# Packing Against a Helical Face: A Binder for Inosine 5-Monophosphate Dehydrogenase

Let's begin with a phenylalanine. It sat near the far end of the target chain, on a helix, with a glycine just before it and small greasy residues for neighbors. The target was inosine 5-monophosphate dehydrogenase from the bacterium Planctomycetes bacterium Pan216, possibly just one domain of it. Every pose and every outcome in this talk came from a structure prediction model; nothing was measured at a bench.

The target sequence: MLACPACGAENMLGAEECEACGYDLTDLSRPESASSFERSFQDKPVRCLRDHPALTVLANQSVRDVLGLLMQRDEGCAVIVDDQGKAIGVFSERDALMQVADEEEDILDRPVGELMTTEPVTVEADAPIAFALHQMDLGGYRHLPCVDEKGIPVSMVSVRDIVTFVGHRFLEGEAPA

The starting binder, a minibinder of two long helices joined by a short loop: MREFVEKFLEYHEKQLKEMKRLLRAMSGSDDPFVIRVVRALEKLVREWEELLEDAEERLRRRRRRR

Structure prediction before any mutation:
Amino acid sequence: MLACPACGAENMLGAEECEACGYDLTDLSRPESASSFERSFQDKPVRCLRDHPALTVLANQSVRDVLGLLMQRDEGCAVIVDDQGKAIGVFSERDALMQVADEEEDILDRPVGELMTTEPVTVEADAPIAFALHQMDLGGYRHLPCVDEKGIPVSMVSVRDIVTFVGHRFLEGEAPA
Amino acid sequence: MREFVEKFLEYHEKQLKEMKRLLRAMSGSDDPFVIRVVRALEKLVREWEELLEDAEERLRRRRRRR
């Protein structure tokens, strides 16, 4: 039996897809792929992608200030929190590009809470990177906040984070050219 | 407003360049997980290219109106 890394469902050894969620199992049910270095990335927990907490902001902060923070800290997404520190929304670089391109000049002075995505899908910090990427594929998300049991953001995972992590290690660790 | 938007666009042009470098480096891999990462990156690159081009065109139109 082989547990699906994306959803945890058990599958027969040799299965090509997870019966429950459709995750591609061919790599897991067959001998090693092209490189054991590449295979080892999918099992690492999402907390490995970053060593600092998620960027958090308040809903009444201006879009301008939030975009400045995103650039300053090289973050792709901010988590909007309430007075108790609980995640209530997200605002991403993608949201910013779409809004700035389409909106009039005063959009930058609006509170970010007016433009945020509410009720974001989240992931656990211990989740495998493969699981997070699969969830983003399923939902079309570019970012998933990691929250604790109280709903307080502790980290973030994004497509860009995964790509950067894998890409840098791919370039550094590849023994043959 | 316009100066901030230009700085924002320049920042994202720089990020797009880095993502394209990573895309090219990983595109030859046969590993199923890397293939998934490449597909996600291709979508991201396409989306950013489209959004940046549209934003730059809108900025040029605003200059001409003034």

That phenylalanine was the target's F170. Around it the site offered a greasy helical surface, with V163, V166 and L171 close by and F37 and F41 on another helix. Further along came a charged stretch with E93, R94, D137 and R142, and then an edge around L108. The starting design was the first incumbent, and each mutant was compared with the incumbent of its moment.

## The F41 corner, the F170 patch and the L108 edge

The first mutant carried F33L. F33 sat near the start of the binder's second helix, against the target's F41, Q42, A130 and L133. With F33L applied, binding to the target was presumably reduced, by a plain margin, and the incumbent stayed. The new L33 kept only F41. Leucine is smaller and has no aromatic ring, which may be why it covered less of this corner.

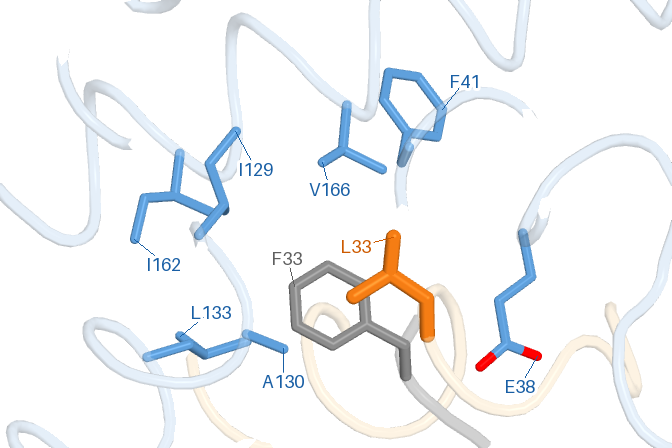
Close-up of F33L, with the old side chain in gray, the new one in orange and the target's residues, including F41, A130 and L133, in blue. Throughout, dashed lines are the polar contacts of just the one model drawn; only those that persist from model to model count as bonds in the text.

Next came M26W, on the binder's first helix. M26 lay against the target's V166, G167 and F170. Carrying M26W, the binder was, in relation to the incumbent, predicted to be badly impaired in binding, so the incumbent stayed. The model could not settle on a trustworthy placement, so there were no new contacts to read. Tryptophan's bulk may have been too much for this spot, but that is a guess from size alone.

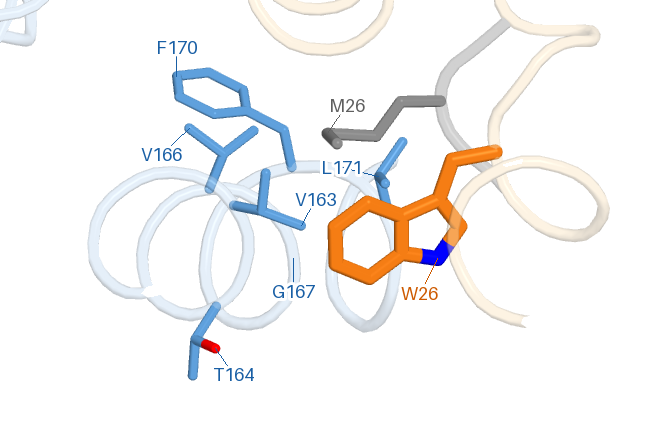
Close-up of M26W beside the target's V166, G167, F170 and L171.

The third mutant, M1K, was at the binder's first residue, in a loop, where M1 touched the target's L108. The M1K mutant was expected to bind the target just about as the incumbent did, and it was not carried forward. K1 held on to L108 and added a salt bridge with the target's D106. The opposite charges suited each other, but the gain may have been small at this edge of the interface.

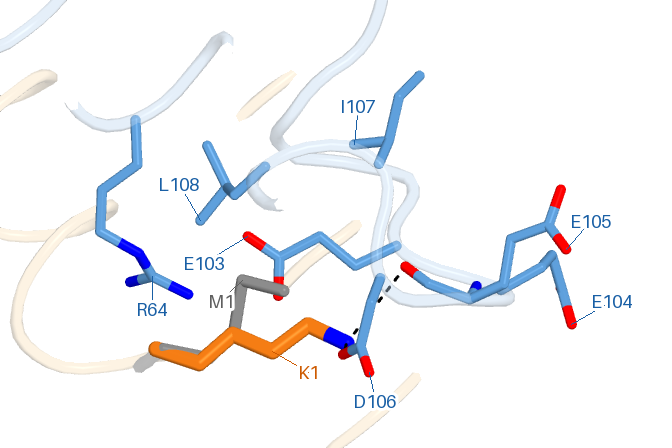
Close-up of M1K near the target's D106 and L108.

## Back to F41, then down to M136

The next mutant returned to position 33 with F33Y. The incumbent still had F33 there, resting on the target's F41, Q42, A130 and L133. Here's the takeaway for F33Y: binding was predicted to improve, plainly, and this mutant became the incumbent. Y33 contacted the target's F37, E38, F41 and Q42 and formed a hydrogen bond with the target's Y23. Tyrosine keeps the aromatic ring and adds a polar group, which probably helped, although the whole pose also shifted and may have contributed.

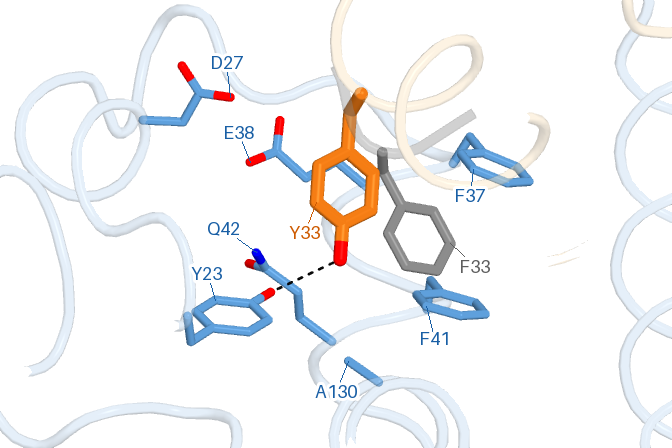
Close-up of F33Y, with the old binder laid onto the new pose, near the target's Y23, F37, F41 and Q42.

On that background came L44A, midway along the second helix. L44 nestled against the target's M136, G140 and V159, and its backbone made a hydrogen bond to R142. With L44A applied, binding to the target was presumably reduced, and by a large margin; the incumbent stayed. A44 reached only R142 and V159. Alanine is much smaller than leucine, so the loss of M136 and G140 is a likely part of the cost.

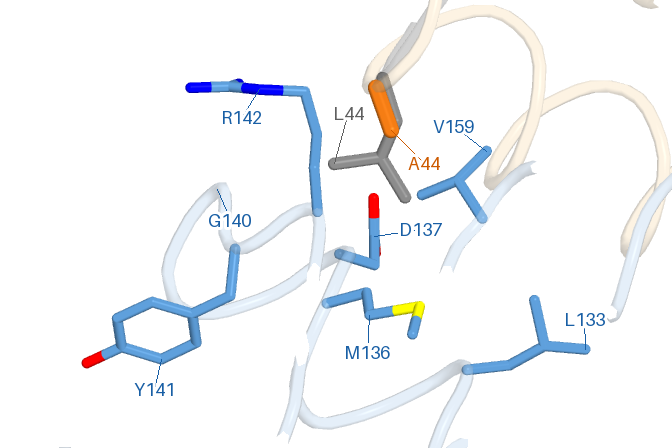
Close-up of L44A near the target's M136, G140, R142 and V159.

## The L108 edge again, and a combined mutant

M1Y put a tyrosine at the binder's first residue, where M1 met the target's L108. Carrying M1Y, the binder was, in relation to the incumbent, predicted to be impaired in binding, plainly so, and it was set aside. Oddly, Y1 touched both E105 and L108 and made hydrogen bonds to the backbone of the target's V100 and E103. Elsewhere, the binder's F4 lost G68 and its V34 lost F170. The local contacts do not explain the decline.

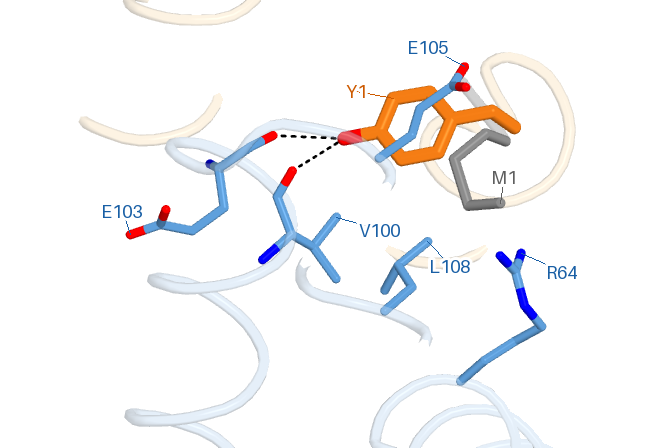
Close-up of M1Y near the target's V100, E103, E105 and L108.

Then came four substitutions at once: F4Y + S29Q + R36K + L44Q. In the incumbent, F4 sat on the target's L67, G68 and M71; S29, in the loop, touched F170; R36 contacted D24 and formed salt bridges with D24 and D27; and L44 held its place by M136, G140 and V159, with its backbone bonded to R142. The F4Y + S29Q + R36K + L44Q mutant was expected to bind the target far less avidly than the incumbent, which stayed. Y4 touched only R64, Q29 kept F170, K36 had no steady partner, and Q44 was left with R142 and V159. Lost greasy contact and lost charge pairing may both have mattered, but the blame can't be divided among the four.

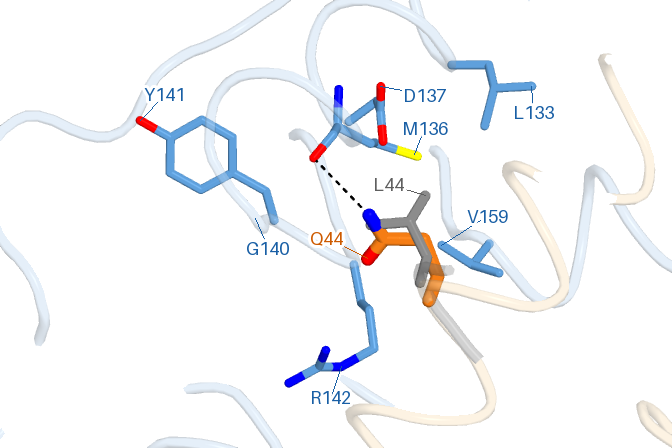
Close-up of L44Q, one of the four substitutions, near the target's M136, G140, R142 and V159.

## The F170 patch

Position 26 came up again with M26A. By now M26 touched the target's F37 as well as V166, G167 and F170. Here's the takeaway for M26A: binding was predicted to improve by a large margin, and this mutant became the incumbent. A26 kept only F170, so a tally of its contacts would not have foretold the result. A smaller side chain may have relieved crowding between the helices, though the model does not show that directly.

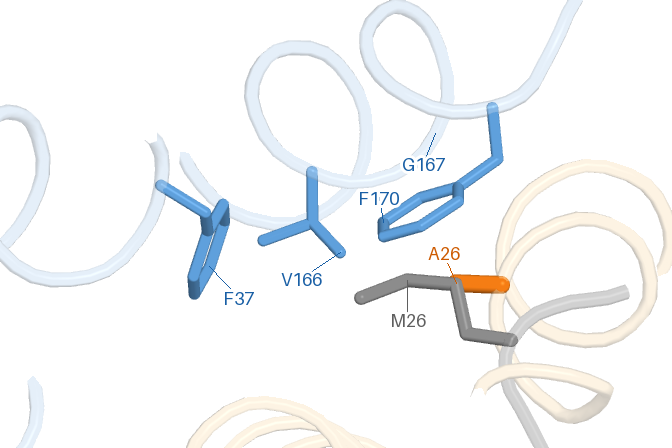
Close-up of M26A near the target's F37, V166, G167 and F170.

## D137 and R160

A40R came next, on the second helix, where A40 rested on the target's L133. With A40R applied, binding to the target was presumably maintained, and the incumbent stayed. R40 kept L133 and gained a salt bridge with the target's D137. That is a sensible pairing of opposite charges, but contacts lost elsewhere, between the binder's Q15 and R160 and between its V37 and F37, may have offset it.

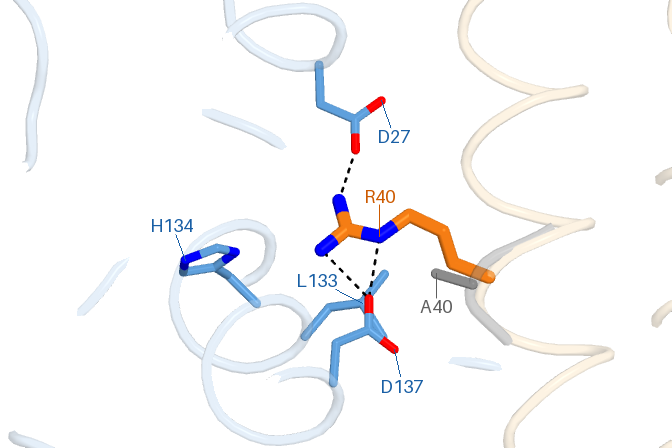
Close-up of A40R near the target's L133 and D137.

Q15N tested the first helix, where Q15 packed against the target's R160 and hydrogen-bonded to it. Carrying Q15N, the binder was, in relation to the incumbent, predicted to be about unchanged in binding, and it was not carried forward. N15 made only glancing contact with D74 and R160. Asparagine is shorter, which fits the weaker contact, and the R160 interaction may simply have counted for little.

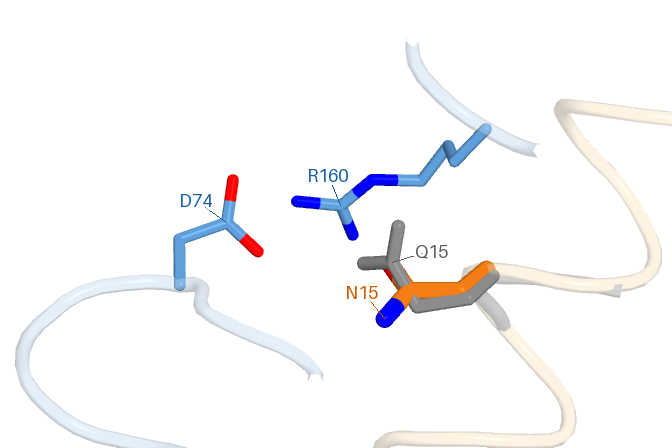
Close-up of Q15N near the target's D74 and R160.

## From R64 to L171

Another combined mutant followed: F4E + R21W + A25I + L59N. F4 touched the target's L67, M71 and L108; R21 only grazed L171; A25 sat on L171; and L59, far along the second helix, lay against E103. The F4E + R21W + A25I + L59N mutant was expected to bind the target about as well as the incumbent, which stayed. E4 gave up its greasy partners for a salt bridge with R64, W21 settled on L171, I25 spread over F170, L171 and E174, and N59 lost its partner. Gains may have balanced losses here, but no single substitution can be judged.

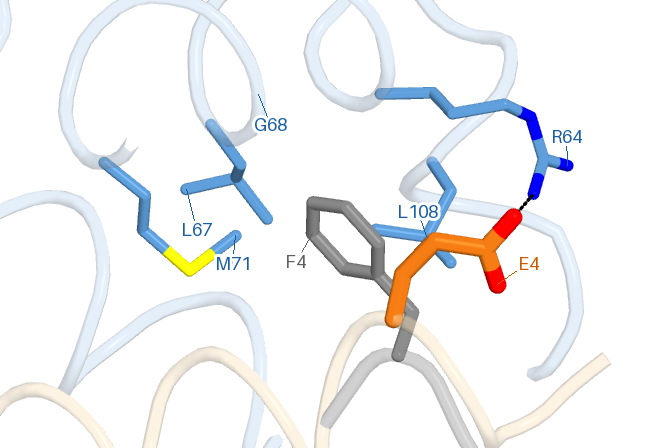
Close-up of F4E, one of the four substitutions, near the target's R64, L67, M71 and L108.

A26L then put a larger greasy side chain at position 26, where A26 touched the target's F170. Here's the takeaway for A26L: binding was predicted to deteriorate badly, and the incumbent stayed. L26 did reach V166, G167, F170 and L171, while the binder's L22 lost T164 and G167. Size is again the likely problem: leucine gained contacts of its own, perhaps by crowding its neighbors.

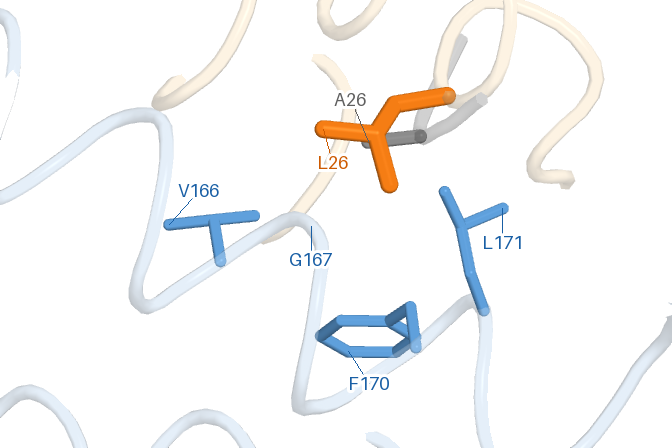
Close-up of A26L near the target's V166, G167, F170 and L171.

## M136, D137 and R142

L44H revisited the middle of the second helix, where L44 now touched the target's M136 and V159. With L44H applied, binding to the target was presumably maintained, and the incumbent stayed. H44 kept both contacts and added a hydrogen bond with D137, while the binder's K43 lost its salt bridge to that same D137. One polar interaction may have paid for the other.

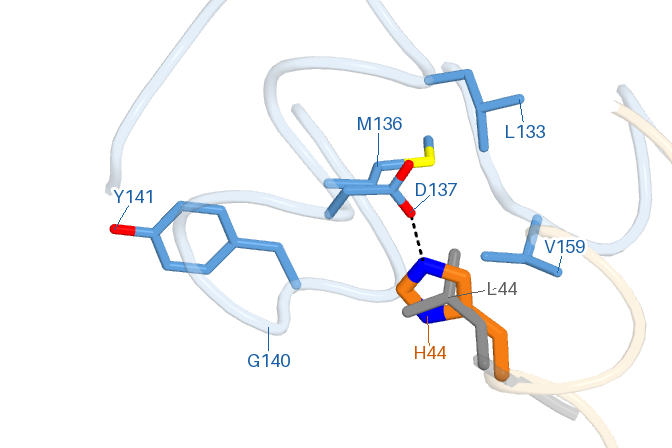
Close-up of L44H near the target's M136, D137 and V159.

L51E was further along that helix, where L51 sat against the target's R94. Carrying L51E, the binder was, in relation to the incumbent, predicted to be about unchanged in binding, and it was not kept. E51 formed salt bridges with R94 and R142, a good match of charge, but the binder's W48 lost R94 and L97, which may have canceled the benefit.

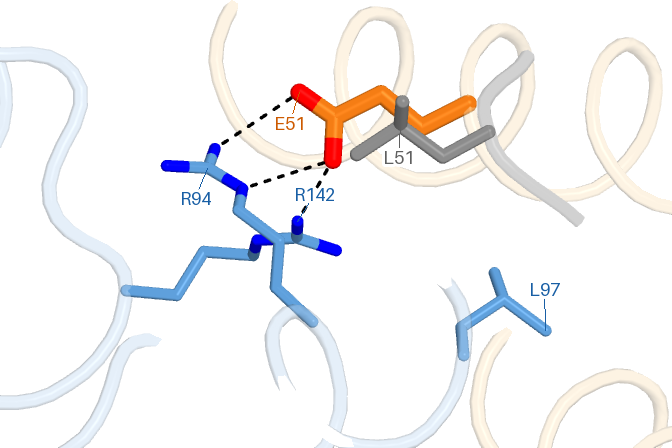
Close-up of L51E near the target's R94, L97 and R142.

Then H12V + A40R + L44H + W48L went in together. H12 packed against the target's E93 and hydrogen-bonded to it; A40 touched L133; L44 touched M136 and V159; and W48 covered E93, R94, L97 and R142. The H12V + A40R + L44H + W48L mutant was expected to bind the target more avidly than the incumbent, by a plain margin, and it took over that role. V12 moved onto L97, R40 paired with D137, H44 held M136, R142 and V159 and bonded to D137, and L48 kept E93 and R142. A40R and L44H had each been neutral alone, so the gain may have come from H12V, W48L or the combination; the contacts don't say which.

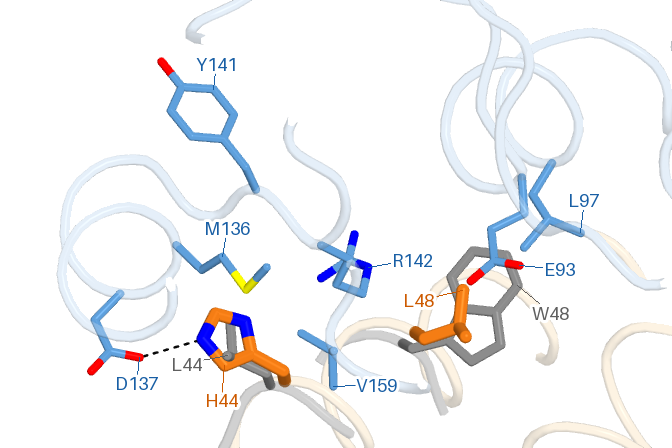
Close-up of L44H and W48L, two of the four substitutions, near the target's E93, L97, M136, D137 and R142.

## The V163 seam and the E103 end

The next mutant carried L23Q + D31F + L41V + R62F. L23 sat on the target's V163; D31, in the loop, touched A34; L41 filled in against L133, I162 and V163; and R62 lay along D102 and E103, its side chain bonded to the backbone of E103. With L23Q + D31F + L41V + R62F applied, binding to the target was presumably reduced by a large margin, and the incumbent stayed. Q23 had only a weak hold on V163, F31 only brushed E38, V41 kept V163 and gained V159 but lost L133 and I162, and F62 kept E103 without the hydrogen bond. Placing a polar side chain by V163 and removing a polar one by E103 both look unfavorable, but they can't be separated from the other two.

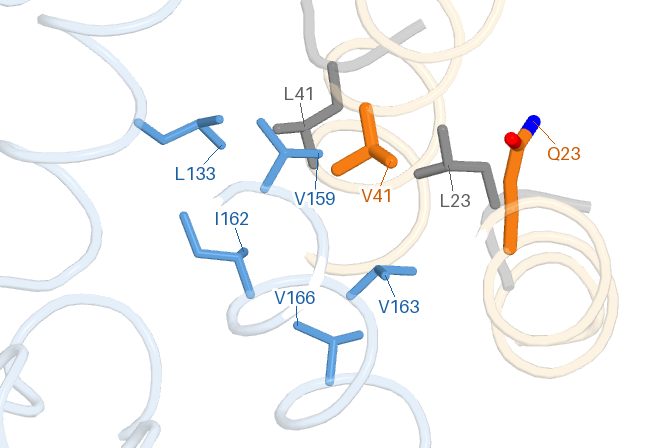
Close-up of L23Q and L41V, two of the four substitutions, near the target's L133, V159, I162 and V163.

## The design that stood at the end

The overall best was the H12V + A40R + L44H + W48L mutant, which also carried F33Y and M26A. It was predicted to bind far better than the starting design, with a confidently modelled interface.

The final sequence: MREFVEKFLEYVEKQLKEMKRLLRAASGSDDPYVIRVVRRLEKHVRELEELLEDAEERLRRRRRRR

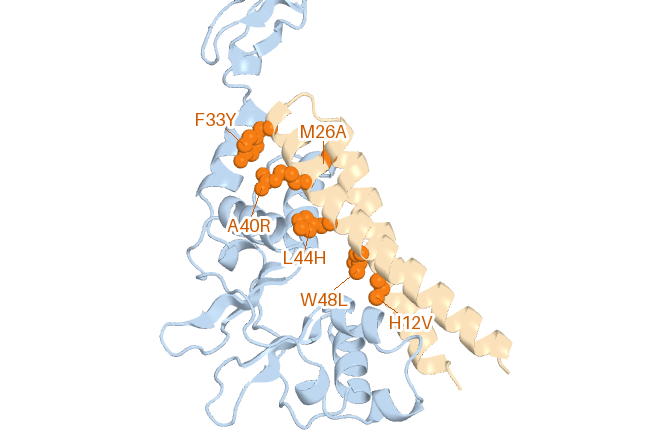
The whole final complex, with the target in pale blue, the binder in pale orange and the side chains that differ from the start as orange spheres.

## What this target wants from a binder

The predictions gave their clearest advice at position 26, facing F170: keep it small. Alanine was favored by a wide margin over methionine and over leucine, and tryptophan fared far worse than methionine. More contact there did not mean better predicted binding.

At position 33, by the target's F41, they favored an aromatic side chain, with tyrosine ahead of phenylalanine and leucine behind both. Position 44, by M136 and V159, needed enough side chain to reach M136. Leucine and histidine were about equal and alanine was far worse; glutamine appeared only in a poor combination, so its own effect is uncertain.

Charge pairing with D106, D137 or R94 was tolerated at binder positions 1, 40 and 51, but brought no clear gain by itself. At position 1, tyrosine is best avoided. Valine at 12 and leucine at 48 belonged to a favorable set, though neither was tested alone. It also seems prudent to keep leucine at 23 and 41 and arginine at 62, since changing them together with D31 was predicted to be costly, even if the culprit remains unknown.